User: The target is a glyoxalase-like domain-containing protein: MPSAKPRANASLGLEVWAIGSWDELIGLRSQLAAAGRLIEVGDPSVLVGPDAGRYRQYIRVHVRTSEGAR

The starting antibody Fv is: VH: EVQLVESGGGLVKPGGSLRLSCAASGFLFPHYYMHWVRQTPEKRLEWVATINYDGSDTYFPDSVKGRFTISRDNAKNSLYLQMNSLRAEDTAVYYCARGLLVFDGGTGAKMDVWGQGTTVTVSS VL: DIVMTQTPLSLSVTPGQPASISCKSSQRLLHSNGNTYLNWYLQKPGQSPQLLIYYASNRQSGVPDRFSGSGSGTDFTLKISRVEAEDVGVYYCMQSLQGPLTFGGGTKVEIK

This is the structural model for those sequences.
Amino acid sequence: MPSAKPRANASLGLEVWAIGSWDELIGLRSQLAAAGRLIEVGDPSVLVGPDAGRYRQYIRVHVRTSEGAR
Amino acid sequence: EVQLVESGGGLVKPGGSLRLSCAASGFLFPHYYMHWVRQTPEKRLEWVATINYDGSDTYFPDSVKGRFTISRDNAKNSLYLQMNSLRAEDTAVYYCARGLLVFDGGTGAKMDVWGQGTTVTVSS
Amino acid sequence: DIVMTQTPLSLSVTPGQPASISCKSSQRLLHSNGNTYLNWYLQKPGQSPQLLIYYASNRQSGVPDRFSGSGSGTDFTLKISRVEAEDVGVYYCMQSLQGPLTFGGGTKVEIK
């Protein structure tokens, strides 16, 4: 059987790099978790310049695909 | 540059109280869940407490629930563990650790940075 | 509570040889999101634990590629392809599928 992709042999899910206020990122993560879709979050980083006060965070999401034919 | 430094350990009699501190630096402390984990003299690791970003949710195993309180001061980048009604079985090295992903009850915790530990000895 | 059982309790390994550590959980660690919440830590002598592998098979940043994690369900393995002197210490698995968070009993790795 084929092995997982070499990104440390982990299932990737959908990878998203989200930018927003901290409250927006917490809200997104909470909603994904409540739906059973949140897989992983990365370290938040603070943005500077025009985006000062906003954050960037890696979020990995489980998304059901059309493979299920519904 | 990411650092966690525990302090406040010591010798205490059964039934006594002790407050541990953990000073954080080099990361966005208010945006992480924080944990306490202890290591017994037998070298077993035991999870002790978890606190969310703003301190509104806390989690404990039954062995310490009602006796231990976890708190944080995000303005001071500090984490605390208040330990009351101490027992001999609470003797351990206490580590603080940061976490990135926690659902309700600690799901997804991976504790990617740990402090150096502070020793608590409970002995009559 | 989910009980985590590690074997062996200790290993003596000739430098440059592979090592393999087993961790078994009392129930499956697969979450409905498809991820497996099993982590591996190394505690070197005189140091605090450090994260090696998270979510069964992902290497933490800075961890050499001679470390790999595998397994699913209830049976998990940490492999060191070529043991070096700096790999000495106690290895712990931890489940974070559900509270209380629980650790395995540890596997001590020594150089012979």

Where do they meet?

Model: All structures and binding outcomes here are computed, not measured. Numbering runs sequentially along each chain.

Heavy-chain CDR-H1 lies against target Trp22, Pro44 and Tyr55. CDR-H3 covers target Ala33, Leu38 and Val41, with heavy-chain Arg98 and Lys110 forming salt bridges to target Asp43 and Glu40, respectively. The light chain meets the target around Ile39.

User: What do heavy-chain H31F, L101A and F103L do together?

Model: They are predicted to be harmless but no improvement, so the starting design remains the parent. Phe31 gives up histidine's hydrogen bonds to target Trp22 and Tyr55 but adds contacts with Pro44 and Arg29. Ala101 and Leu103 both lose target Leu38, and the antibody shifts. Gains and losses may cancel.

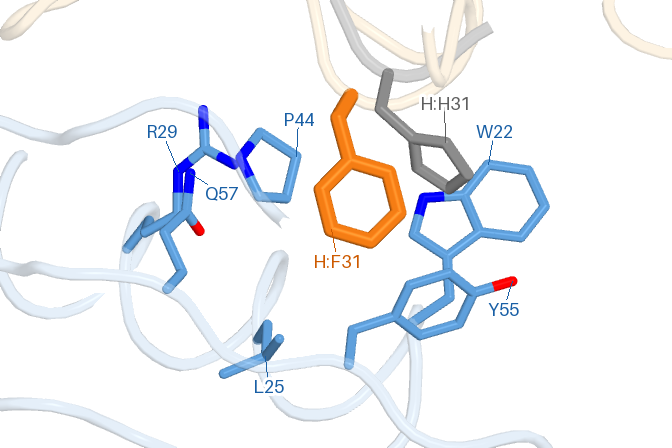
Heavy-chain H31F near target Trp22 and Tyr55, with the old side chain gray, the new one orange and target residues blue. The close-ups each come from a single predicted structure, whose polar contacts are dashed; only those that persist from model to model count as bonds in the text.

User: And heavy-chain L100D?

Model: This substitution is predicted to be harmful. Leu100 rests against target Val41 and Asp43. The variant cannot be placed reliably, but an aspartate there would plausibly repel Asp43.

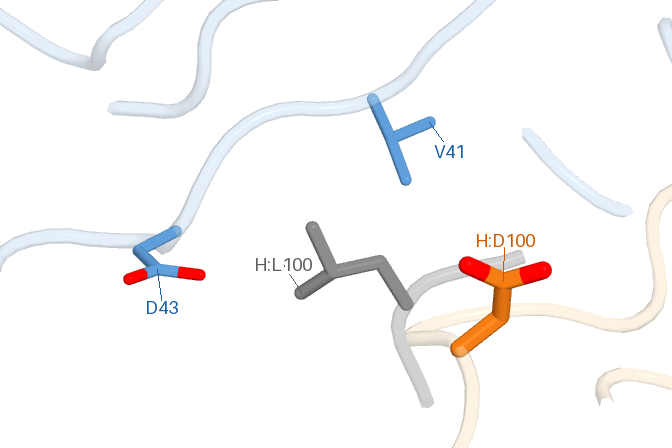
Heavy-chain L100D beside target Val41 and Asp43.

User: What if heavy-chain L100D comes with H31Y and L101V?

Model: The prediction is again harmful, and the geometry is uncertain. The likely repulsion remains, while the other substitutions alter residues touching target Trp22, Tyr55, Leu38 and Glu40. Their own effects cannot be separated.

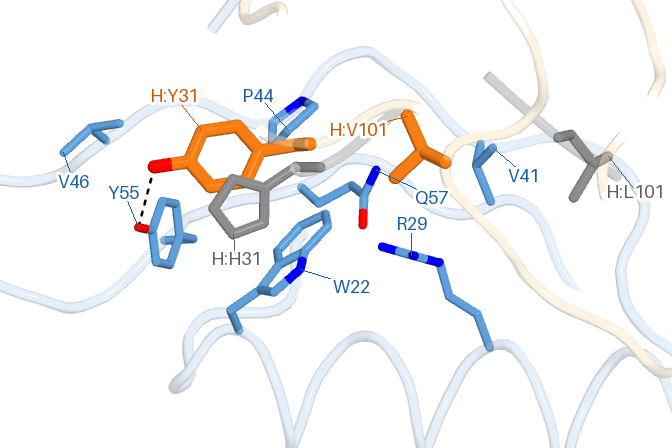
Heavy-chain H31Y and L101V with target Trp22, Val41 and Tyr55.

User: How about heavy-chain L100N?

Model: It too is predicted to be harmful, with no dependable structure. Asparagine is neutral, so charge cannot be the whole explanation at this position. A short polar side chain may sacrifice leucine's packing against target Val41 without reaching a new partner.

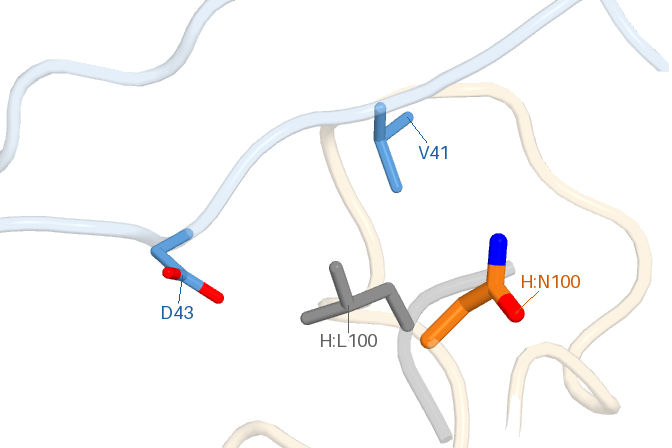
Heavy-chain L100N, overlaid on the parent's pose, near target Val41 and Asp43.

User: What does light-chain N35P do?

Model: Proline comes out as harmful in the prediction. Asn35 touches target Ile39, and the new contacts are unresolved. Proline restricts the backbone and removes its amide hydrogen, which could distort CDR-L1.

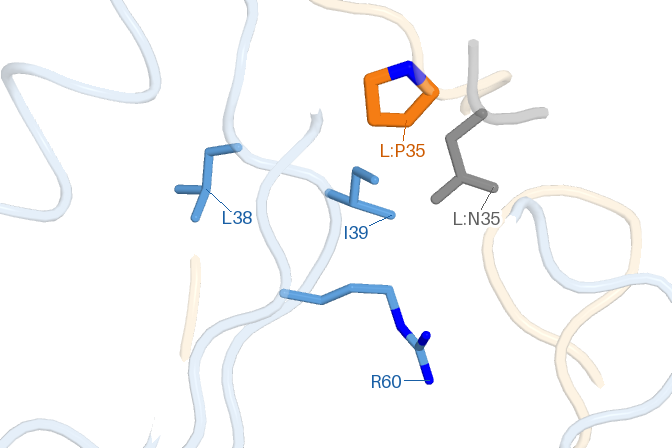
Light-chain N35P near target Leu38, Ile39 and Arg60.

User: And heavy-chain H31F alone?

Model: Alone it is predicted to be helpful, and this variant becomes the parent. Phe31 loses the hydrogen bonds to target Trp22 and Tyr55 but stays against both rings, and also reaches Leu25, Ile26 and Pro44. This largely nonpolar patch probably rewards a bigger hydrophobic ring more than histidine's polar bonds. Nearby, heavy-chain Pro30 gains packing and a backbone hydrogen bond with target Trp22, while heavy-chain Tyr53 meets target Arg29.

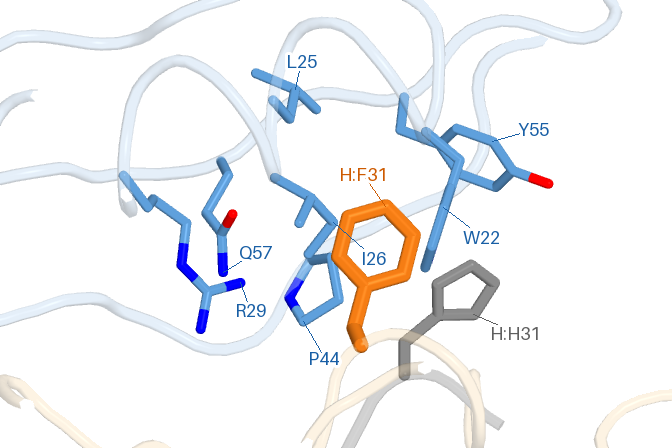
Heavy-chain H31F among target Trp22, Leu25, Ile26, Pro44 and Tyr55.

User: On that parent, what about heavy-chain L100M, V102L and D112Y?

Model: The set is predicted to be very harmful. In the parent, Leu100 lies along target Val41, Gly42 and Asp43, Val102 has no lasting contact, and Asp112 sits near target Asp43. Removing that like-charge pairing looks attractive, but the larger side chains may disrupt CDR-H3. Without a trustworthy structure, the cause stays open.

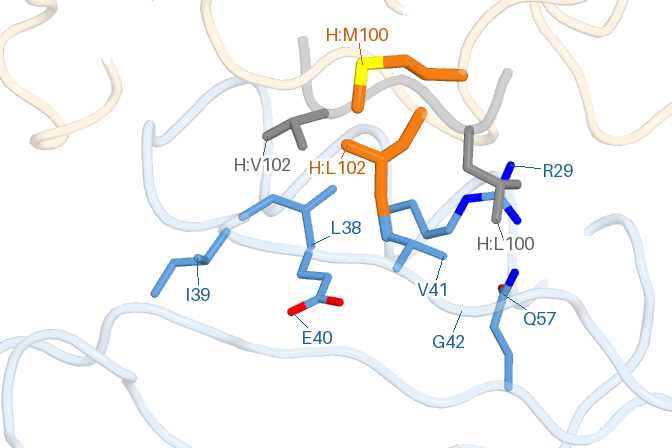
Heavy-chain L100M and V102L near target Arg29 and Leu38 through Gly42.

User: What happens with light-chain L30V?

Model: It is predicted to be harmful. Neither side chain touches the target consistently, so direct contacts do not explain it. The effect may be indirect, since heavy-chain Pro30 loses its hydrogen bond to target Trp22, and heavy-chain Leu28 and Tyr53 leave target Ser45 and Trp22, respectively.

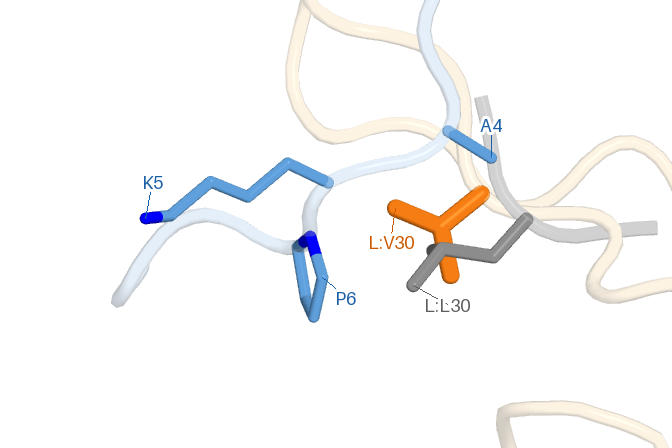
Light-chain L30V with target Ala4, Lys5 and Pro6.

User: And heavy-chain F31L and V102G with light-chain N35V?

Model: The computed effect is harmful, and the binding mode is unclear. Leu31 removes the ring lying against target Trp22 and Tyr55, Gly102 may loosen CDR-H3, and Val35 cannot reproduce asparagine's hydrogen bond to the backbone of target Ile39 in this parent. Any of these could contribute.

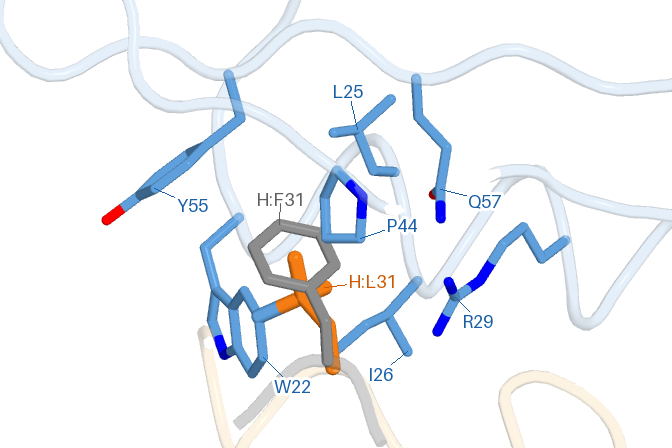
Heavy-chain F31L among target Trp22, Leu25, Pro44 and Tyr55.

User: What about heavy-chain P30Q, F31L and L100N?

Model: Together they are predicted to be strongly harmful. Pro30 and Phe31 both contact target Trp22, and L100N is already unfavorable alone in the starting design. No clear arrangement emerges, but disturbing CDR-H1 and CDR-H3 at once may compound the cost.

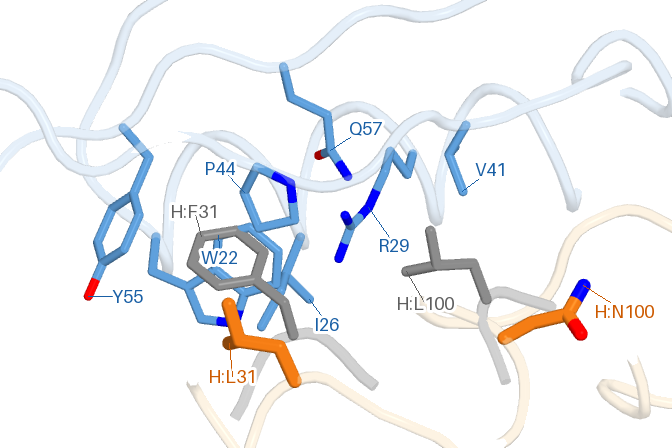
Heavy-chain F31L and L100N with target Trp22, Val41 and Tyr55.

User: How do heavy-chain L101D and F103I fare with light-chain N35I?

Model: This variant is predicted to be helpful, and all three substitutions pass into the parent. Where Leu101 only grazes target Arg29 and Val41, Asp101 hydrogen-bonds to the Val41 backbone, despite lying against the like-charged Glu40. Ile103 touches target Ala33 more lightly than phenylalanine does.

Light-chain Ile35 trades a hydrogen bond for nonpolar contact with target Ile39, and light-chain Asn33 gains a bond to the backbone of target Leu38. The gains apparently outweigh the repulsion, though no single substitution can take the credit.

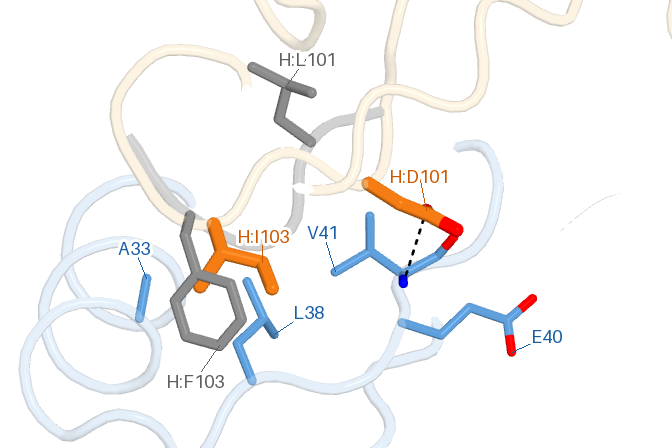
Heavy-chain L101D and F103I near target Ala33, Leu38, Glu40 and Val41, with the old binder overlaid on the new pose.

User: What does heavy-chain Y53D do?

Model: It is predicted to be very harmful. Tyr53 lies against target Trp22, Ile26 and Arg29 and hydrogen-bonds to that arginine. Aspartate might seem a natural partner for arginine, but it probably cannot replace the ring's broad packing. Its own placement is uncertain.

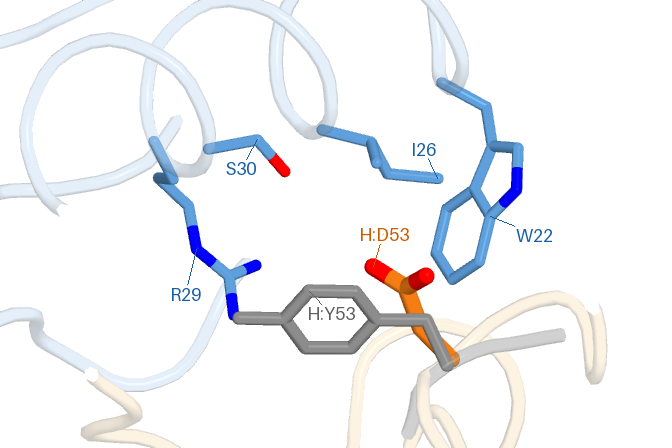
Heavy-chain Y53D beside target Trp22, Ile26 and Arg29.

User: And heavy-chain L28Y, Y53Q and D101A?

Model: Here too the prediction is severely harmful, with no settled structure. Gln53 lacks the aromatic ring, Ala101 cannot make aspartate's bond to target Val41, and Tyr28 may crowd the spot where leucine meets target Pro44, Ser45 and Tyr55. Their shares of the loss are unknown.

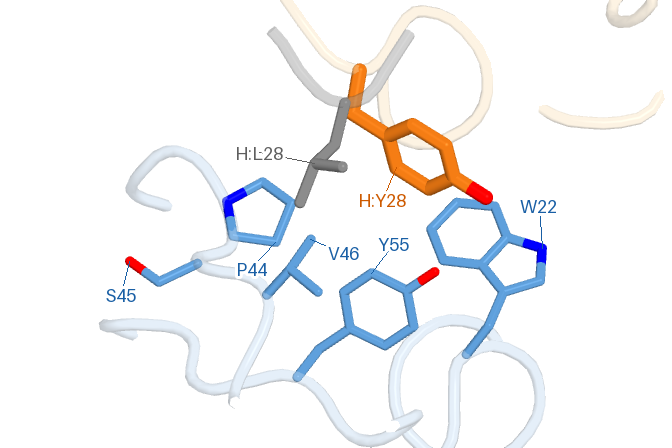
Heavy-chain L28Y near target Pro44, Ser45 and Tyr55.

User: What about heavy-chain P30M and V102Y with light-chain R59Q?

Model: These are predicted to be harmless, with no real gain, so the parent stays. Met30 keeps the backbone hydrogen bond to target Trp22 and adds contact with Tyr55. Tyr102 rests on target Leu38, which valine only brushes, while light-chain position 59 has no stable contact either way. Extra contact does not always improve a design.

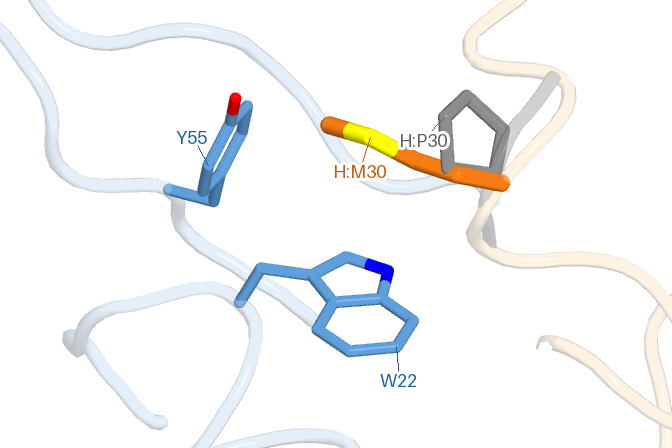
Heavy-chain P30M beside target Trp22 and Tyr55.

User: And heavy-chain L100Q?

Model: Glutamine is predicted to be helpful and is carried forward. Leucine's contacts with target Arg29 and Val41 through Asp43 give way to a hydrogen bond to the backbone of target Ile39. The antibody shifts: heavy-chain Asp101 leaves target Glu40 for a salt bridge with Arg29, and heavy-chain Lys110 pairs with Glu40.

Better charge pairing seems to outweigh lost contacts, including light-chain Asn33's bond to target Leu38. Glutamine may reach a partner that the shorter asparagine and aspartate cannot, although those variants have different parents.

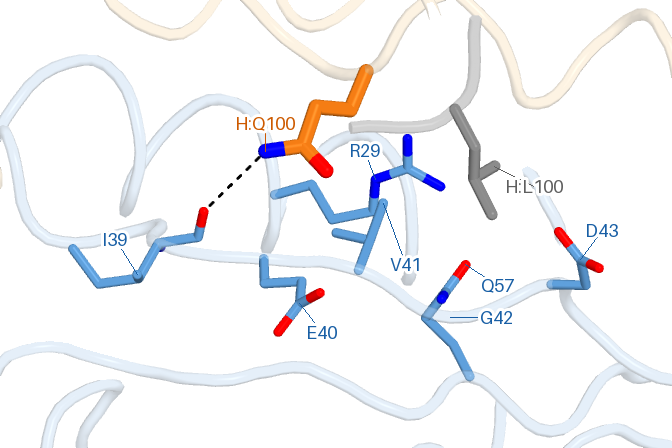
Heavy-chain L100Q with target Arg29, Ile39, Glu40 and Val41.

User: What do heavy-chain F31Q, Y53L and I103F do?

Model: The combination is predicted to be highly harmful, and its contacts cannot be read reliably. Phe103 merely restores the starting residue near target Ala33, so losing both aromatic rings around target Trp22 is the likelier cause, though it is not isolated.

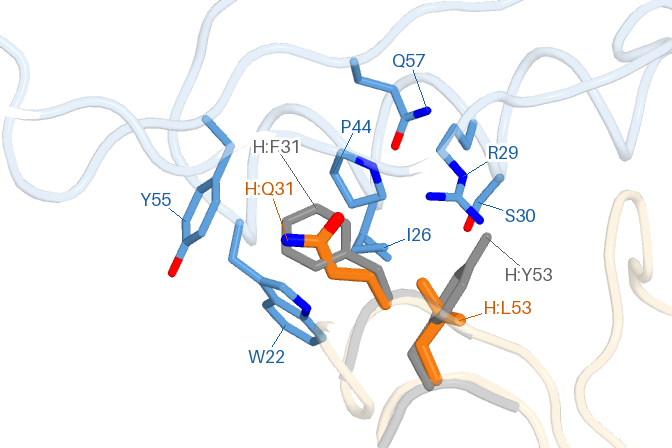
Heavy-chain F31Q and Y53L, overlaid on the parent's pose, near target Trp22, Ile26, Arg29 and Tyr55.

User: Which design is best overall?

Model: It carries heavy-chain H31F, L100Q, L101D and F103I with light-chain N35I. Its predicted binding is far better than the starting design's, with moderate confidence in the modelled interface.

Its sequence is: VH: EVQLVESGGGLVKPGGSLRLSCAASGFLFPFYYMHWVRQTPEKRLEWVATINYDGSDTYFPDSVKGRFTISRDNAKNSLYLQMNSLRAEDTAVYYCARGQDVIDGGTGAKMDVWGQGTTVTVSS VL: DIVMTQTPLSLSVTPGQPASISCKSSQRLLHSNGITYLNWYLQKPGQSPQLLIYYASNRQSGVPDRFSGSGSGTDFTLKISRVEAEDVGVYYCMQSLQGPLTFGGGTKVEIK

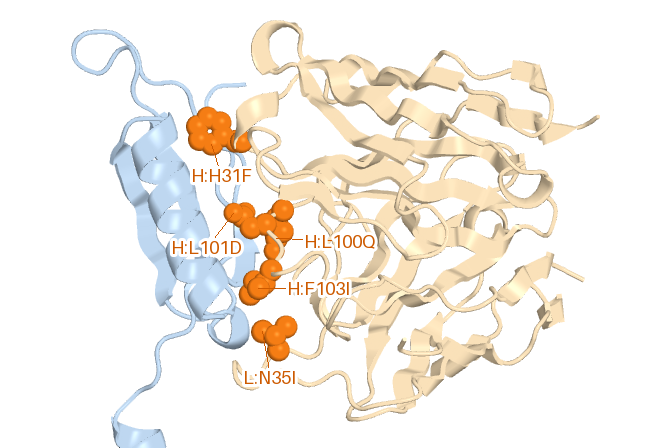
The final complex, with the target pale blue, the binder pale orange and side chains that differ from the start as orange spheres.

User: What does this target want from a binder?

Model: The predictions favor aromatic rings around target Trp22: phenylalanine at heavy-chain 31 and tyrosine at heavy-chain 53, each supported by a single substitution. In CDR-H3 they favor heavy-chain Gln100, which reaches the backbone of target Ile39, amid complementary charges: heavy-chain Arg98, Asp101 and Lys110 facing target Asp43, Arg29 and Glu40, respectively. Nonpolar contact from light-chain Ile35 to target Ile39 and from heavy-chain Ile103 to target Ala33 also fits, although these two and Asp101 are supported only as a group.

The predictions argue against removing either aromatic ring, putting short polar residues at heavy-chain 100, or placing proline at light-chain 35. They also favor keeping light-chain Leu30, which appears to matter even without a steady hold on the target.